Substitutions in a minibinder against an Asp23/Gls24 family protein

The starting design was a helical minibinder of 69 residues, set against an Asp23/Gls24 family envelope stress response protein from Pseudonocardiaceae.

Target sequence: MTSSAPRSAEETPLPEQPSAEELADQVLAHPSVARLHGGAFGEIASYYPGRRLTGVRLREDGTVEVGVVLRLDRPLPETVADLRDALAQRWGGTPVDVHVCDVETAEDPSTTG

Starting binder sequence: SKRERDYNFYYELFKDSPRFYAKLRKYAKKMIEKLKDSKEPEGIERFAAFKTMLELINMFYAKVMKERQ

Predicted structure:
Amino acid sequence: MTSSAPRSAEETPLPEQPSAEELADQVLAHPSVARLHGGAFGEIASYYPGRRLTGVRLREDGTVEVGVVLRLDRPLPETVADLRDALAQRWGGTPVDVHVCDVETAEDPSTTG
Amino acid sequence: SKRERDYNFYYELFKDSPRFYAKLRKYAKKMIEKLKDSKEPEGIERFAAFKTMLELINMFYAKVMKERQ
Repeated sequence: MTSSAPRSAEETPLPEQPSAEELADQVLAHPSVARLHGGAFGEIASYYPGRRLTGVRLREDGTVEVGVVLRLDRPLPETVADLRDALAQRWGGTPVDVHVCDVETAEDPSTTG
Repeated sequence: SKRERDYNFYYELFKDSPRFYAKLRKYAKKMIEKLKDSKEPEGIERFAAFKTMLELINMFYAKVMKERQ
């Protein structure tokens, strides 16, 4: 009997839009992203009671801004395109701006033996 | 095309942040030197890609500097 199942409390579909933290995690999962970056003045950030999240900002006009430091291990235009496509899929057509705030060298190739 | 996207990407990058030129040029030269001895197919392809990157960044940096005069 499932009349008391937790699913009845969830008949309303959960929003498919991720939180700013989920966006940050998604961006950081890309192997060519070294870290998030808040911009030259920290302007790319989300603020919550008692905390802040650097590198992701939802503007008042609905644009999602993401600031990144990219590794120079892959062509930068491909990395940015990958990020834009992934974020647009998650945010359902919301405009996405990816800001390359800095770049850093990839680590030297690992030794093979 | 991917080449047109790459042209536009580097042009816009250097318009907004010409400071990246020195870092990108230094890195491209380092990778060209590191990969010139590669015998692996992937290393040979990456060598050519970094040479192309160096050409593009030099070209668009020069264009951006001329436009700022």

On binder helix 1, D6 and Y10 rested against target P77, and F9 against L76, P77 and V80. On helix 2, R19, F20 and K23 followed target residues V100 to V103, while L24 and Y27 met target L72. All target residues named here are numbered 72 or higher; lower numbers belong to the binder. Every structure was modelled, and effects on binding were computed from those models, not measured. Each step was compared with the baseline, the best design up to that point.

1. R5A shortened a helix 1 arginine that only grazed target A81. The modelled interaction was essentially unchanged, and the baseline stayed. Alanine made no lasting contact, suggesting that this peripheral side chain contributed little.

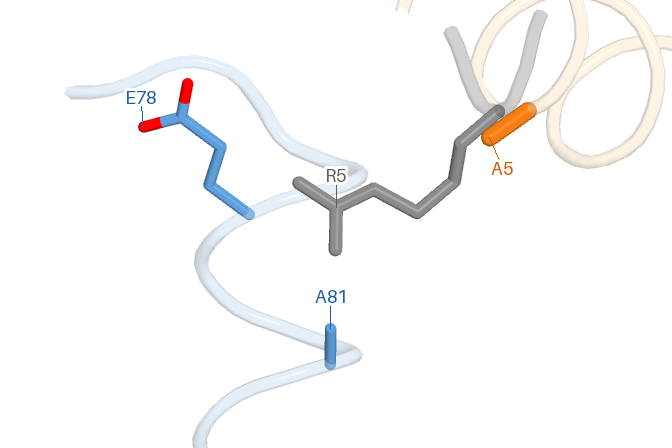
R5A near target E78 and A81, with the old side chain gray, the new one orange and target residues blue. Dashes in these pictures mark polar contacts in a single prediction; only those that persist from model to model count as bonds in the text.

2. Y10F removed a hydroxyl from the ring against target P77, and F20Y added one to the ring against V100, C101 and D102. The pair came out behind in the prediction and was dropped. No reliable pose emerged, leaving the cause unresolved.

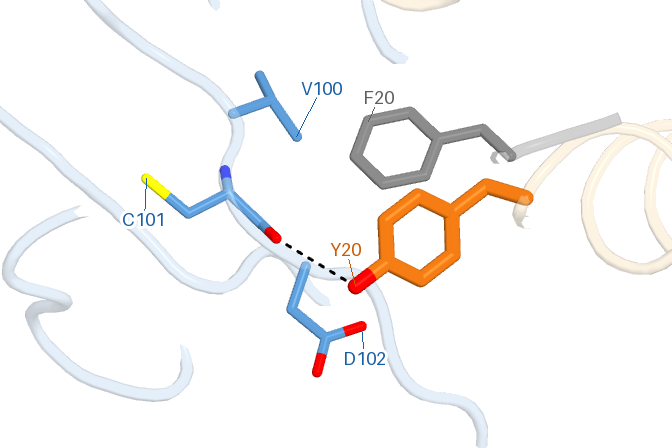
F20Y beside target V100, C101 and D102.

3. D16K reversed a helix 1 charge with no stable target contact, while Y27F altered a tyrosine that touched target L72 and T105 and hydrogen-bonded to the L72 backbone. The calculation strongly favored the pair, which became the baseline. K16 remained off the interface, and F27 lay against L72 and D73. This loop may suit a purely nonpolar ring, although neither substitution was tested alone.

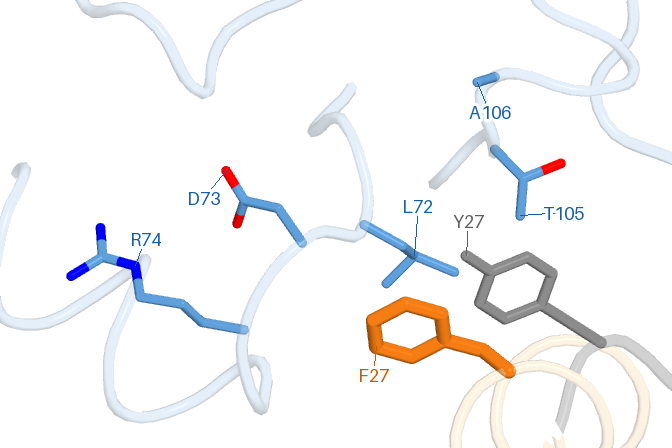
Y27F among target L72, D73, R74 and T105.

4. F9Y added a hydroxyl to the ring contacting target L76, P77 and V80. The modelled interaction became much weaker, so F9 was retained. Tyrosine reached the same residues, and probably paid a price for burying a polar group in that hydrophobic patch.

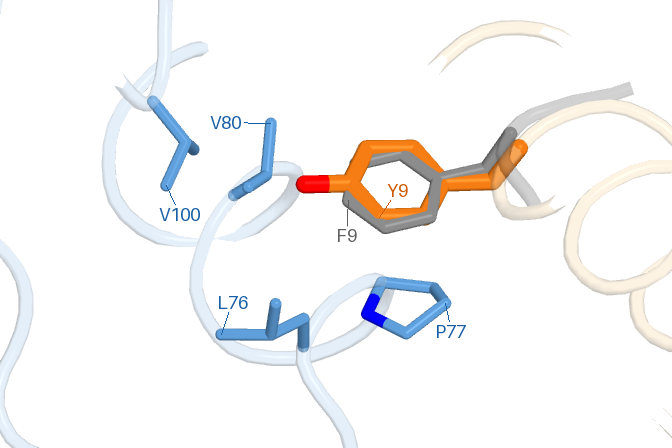
F9Y with target L76, P77, V80 and V100.

5. R19Q replaced an arginine hydrogen-bonded to the target C101 backbone, and F20I replaced a ring against C101 and D102. This variant came out ahead in the prediction and was carried forward. Q19 kept the hydrogen bond, and I20 contacted V100 through V103; binder L13 gained V100, while R5 left A81. A branched side chain may have fitted the strand more closely, but the two effects were not separated.

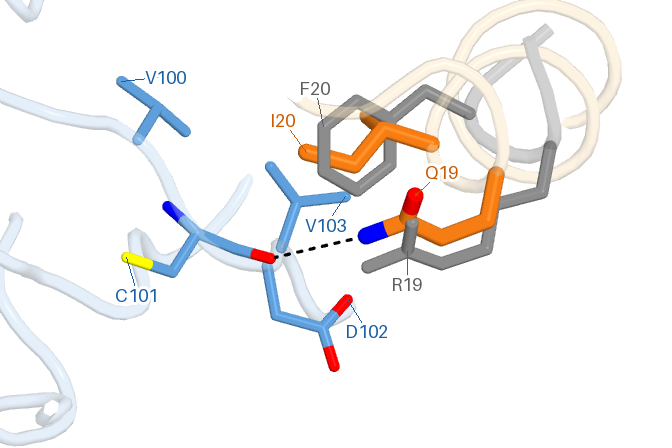
F20I and R19Q along target V100 to V103.

6. L24F enlarged a side chain touching target L72 and L76, while F27L removed the ring against L72 and D73. The exchange was heavily disfavored by the calculation and discarded. F24 added V103, L27 moved to V103, E104 and T105, and binder F50 shifted from P75 to L72. The rearrangement may have covered the target loop less well.

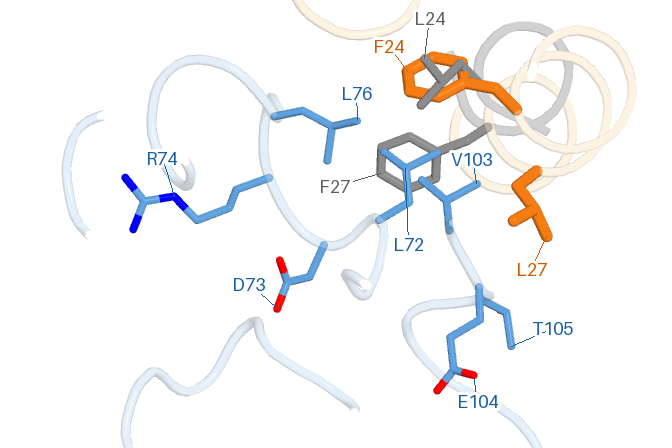
F27L and L24F amid target L72, D73, L76, V103 and T105.

7. On helix 3, M53L replaced a methionine resting on target P75. The variant fell far behind in the prediction, and M53 stayed. Its placement was uncertain, but the shorter, branched leucine may have lacked the reach to meet the proline.

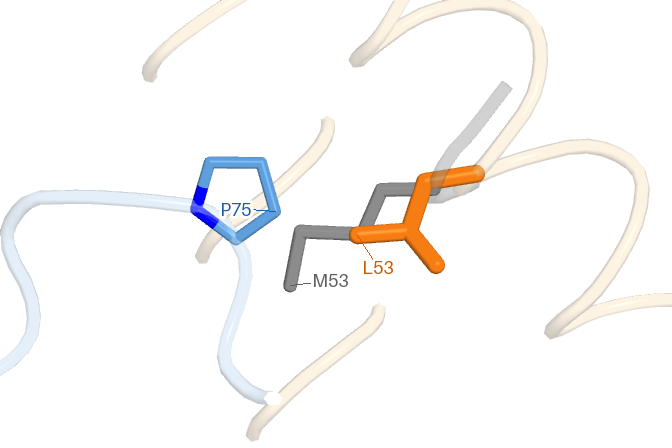
M53L near target P75, overlaid on the earlier design's pose.

8. Q19F replaced the glutamine hydrogen-bonded to the target C101 backbone, and F50K replaced a helix 3 ring against R74 and P75. The modelled interaction weakened sharply, and neither was kept. F19 touched D102, K50 found no steady partner, and binder F27 and M53 lost D73 and P75, respectively. Either the missing hydrogen bond or the loosened loop packing could have been responsible.

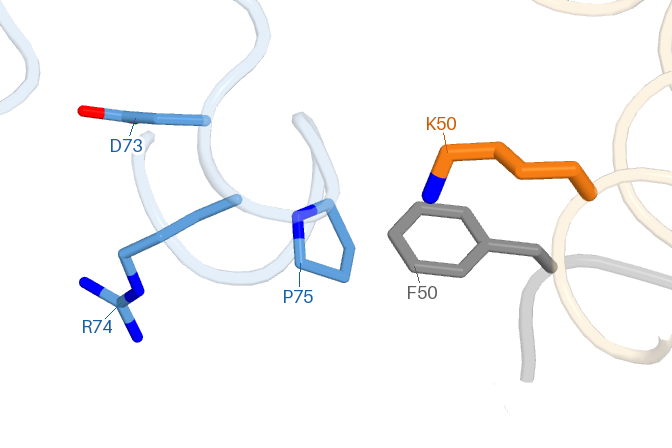
F50K beside target D73, R74 and P75.

9. F60A removed a helix 3 ring that had no persistent target contact. The calculation favored it, and it joined the baseline. A60 was likewise off the interface, and binder I20 lost V100, so the contacts did not explain the gain.

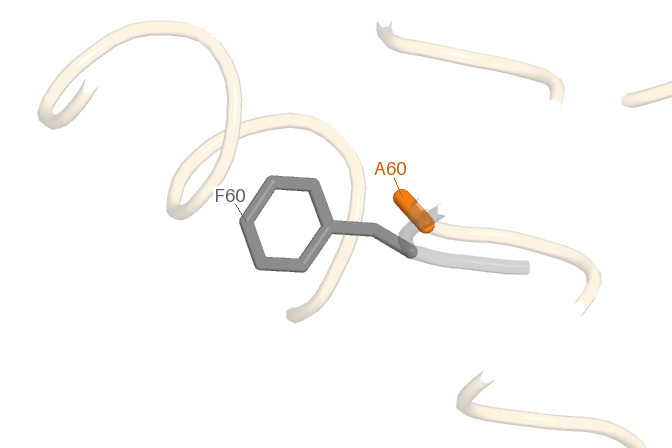
F60A, with no target residue close enough to be drawn.

10. F9Y was applied to the updated baseline, where F9 still met target L76, P77 and V80. It came out far behind in the prediction and was set aside. There was no dependable pose this time, but the result again suggested a patch intolerant of the hydroxyl.

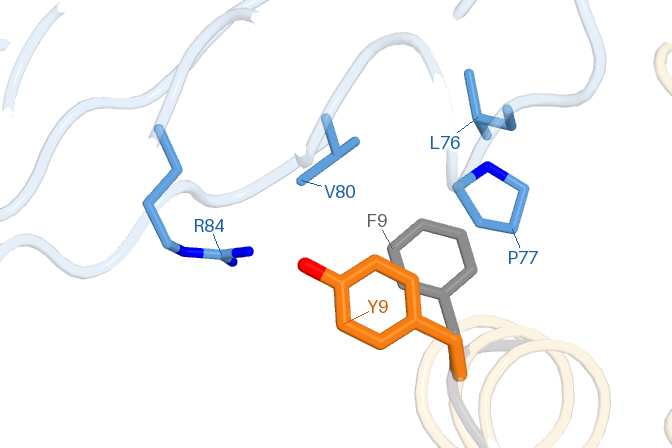
F9Y overlaid on the earlier design's pose, near target L76, P77, V80 and R84.

11. D6H put an imidazole ring in place of the aspartate against target P77. The modelled interaction became far weaker, and D6 remained. The variant could not be placed with confidence; added bulk or loss of the negative charge may have mattered.

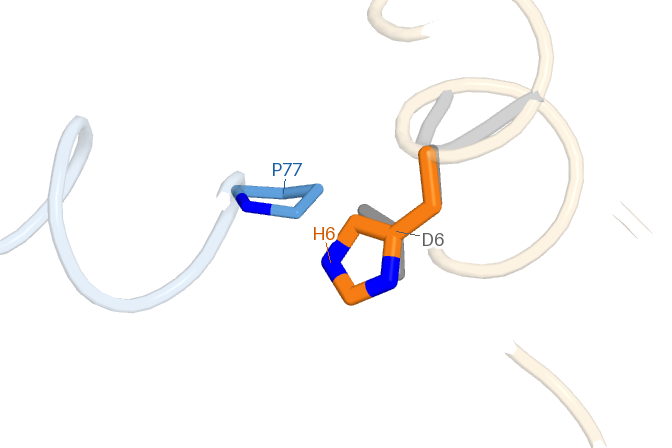
D6H next to target P77, shown in the earlier design's pose.

12. A49K lengthened a helix 3 residue that just brushed target P75. The prediction was about level, so A49 was retained. Lysine lay against E78 and formed a salt bridge with it, whose benefit was perhaps offset by the cost of desolvating the charges.

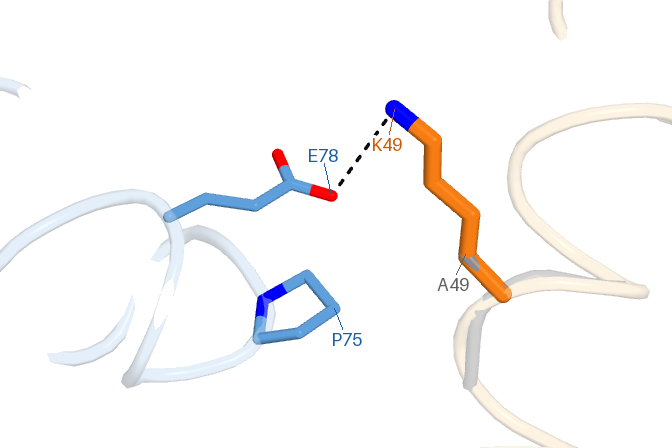
A49K with target P75 and E78.

13. I20L moved the branch point of a side chain touching target D102 and V103, and F50W enlarged the ring on R74 and P75. The calculation strongly disfavored the pair, and the baseline held. L20 kept only D102, while W50 gained D73 as binder F27 lost it. Poorer strand packing or crowding at the loop were both plausible causes.

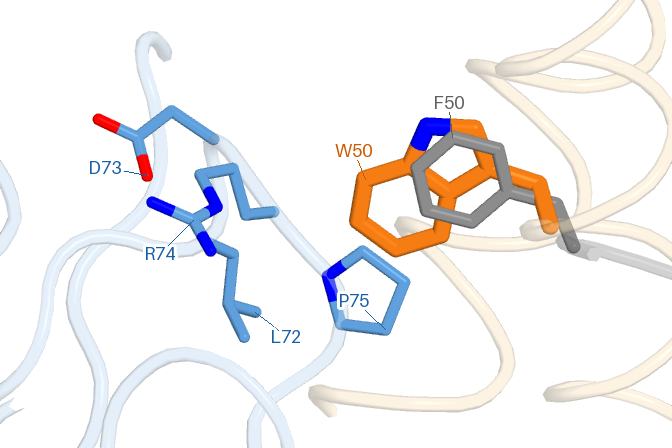
F50W against target L72, D73, R74 and P75.

14. L13V shortened a helix 1 residue in slight contact with target L76 and V100, while K23H replaced a lysine that touched V103 and formed a salt bridge with D102. The pair finished far behind in the prediction and was dropped. Without a trustworthy pose or single substitutions, the loss could not be assigned.

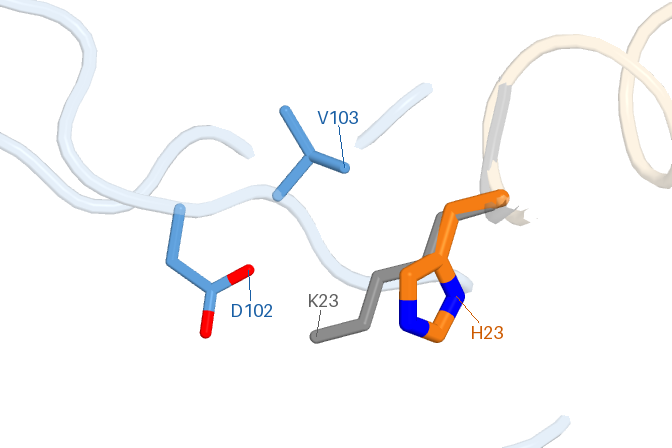
K23H near target D102 and V103, superimposed on the earlier design's pose.

15. D6W and Y10F changed two helix 1 residues that both rested on target P77. The modelled interaction weakened greatly, and both were rejected. The binding geometry was uncertain, though the result echoed the earlier losses with a ring at position 6 and with a pair containing Y10F.

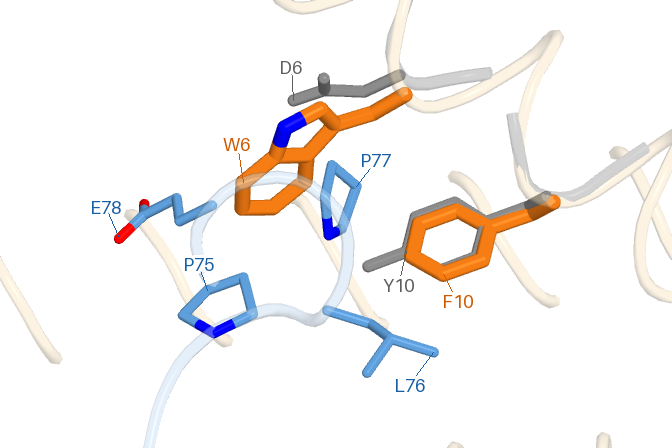
D6W and Y10F on the earlier design's pose, beside target P75 to E78.

16. K23E reversed the charge of the lysine paired with target D102 and touching V103, and L24D made acidic a position against L72, L76 and V103. The calculation showed little preference, and the baseline stood. E23 kept V103 without the salt bridge, and D24 only skimmed L72 and L76; binder F27 gained R74 as F50 lost it. The contacts did not readily explain this tolerance, which suggested that neither original side chain was indispensable.

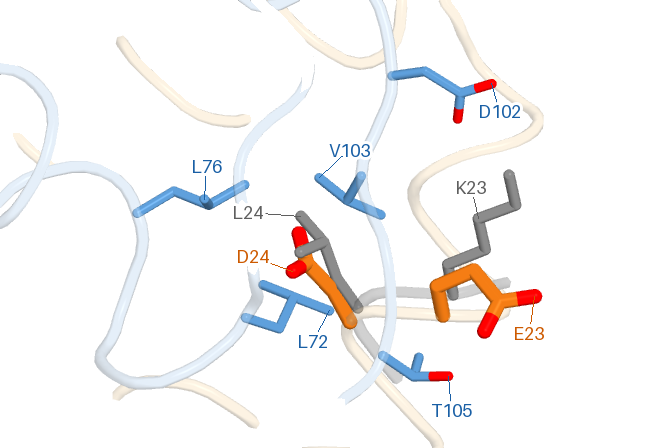
K23E and L24D among target L72, L76, D102 and V103.

The best design overall was that of step 9, carrying D16K, R19Q, F20I, Y27F and F60A. It came out far ahead of the start in the prediction, with a confidently modelled interface.

Final binder sequence: SKRERDYNFYYELFKKSPQIYAKLRKFAKKMIEKLKDSKEPEGIERFAAFKTMLELINMAYAKVMKERQ

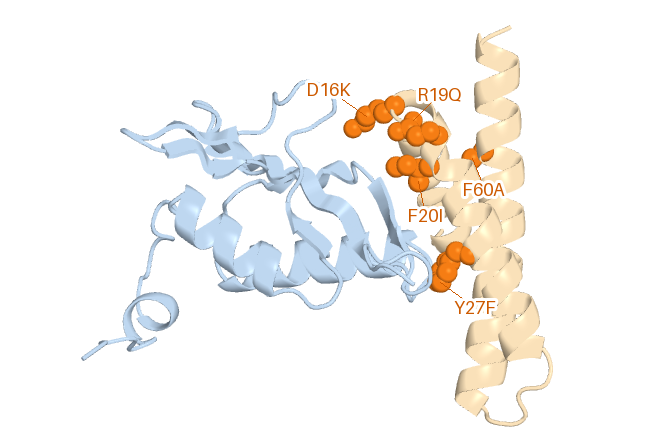
The final complex, with the target pale blue, the binder pale orange and side chains that differ from the start as orange spheres.

The predictions favored closely fitted, largely nonpolar packing on three parts of the target. At the helix bearing L76, P77 and V80, they preferred phenylalanine to tyrosine at binder position 9, flanked by D6 and Y10. At the L72 to P75 loop, they favored designs with phenylalanines at 27 and 50 and a flexible methionine at 53. Along target C101 to V103, they favored a hydrogen-bonding glutamine at 19 together with isoleucine at 20. The evidence for positions 10, 19, 20, 27 and 50 came only from paired substitutions. Away from the interface, alanine was preferred to phenylalanine at 60.

Salt bridges appeared less decisive, since variants that gained one to target E78 or lost one to D102 were about level; the final links from binder K30 to E107 and from R46 to the D73 backbone went untested. The predictions argued most directly against a hydroxyl at 9, histidine at 6 and leucine at 53, and more tentatively against replacing the phenylalanine at 27 or 50.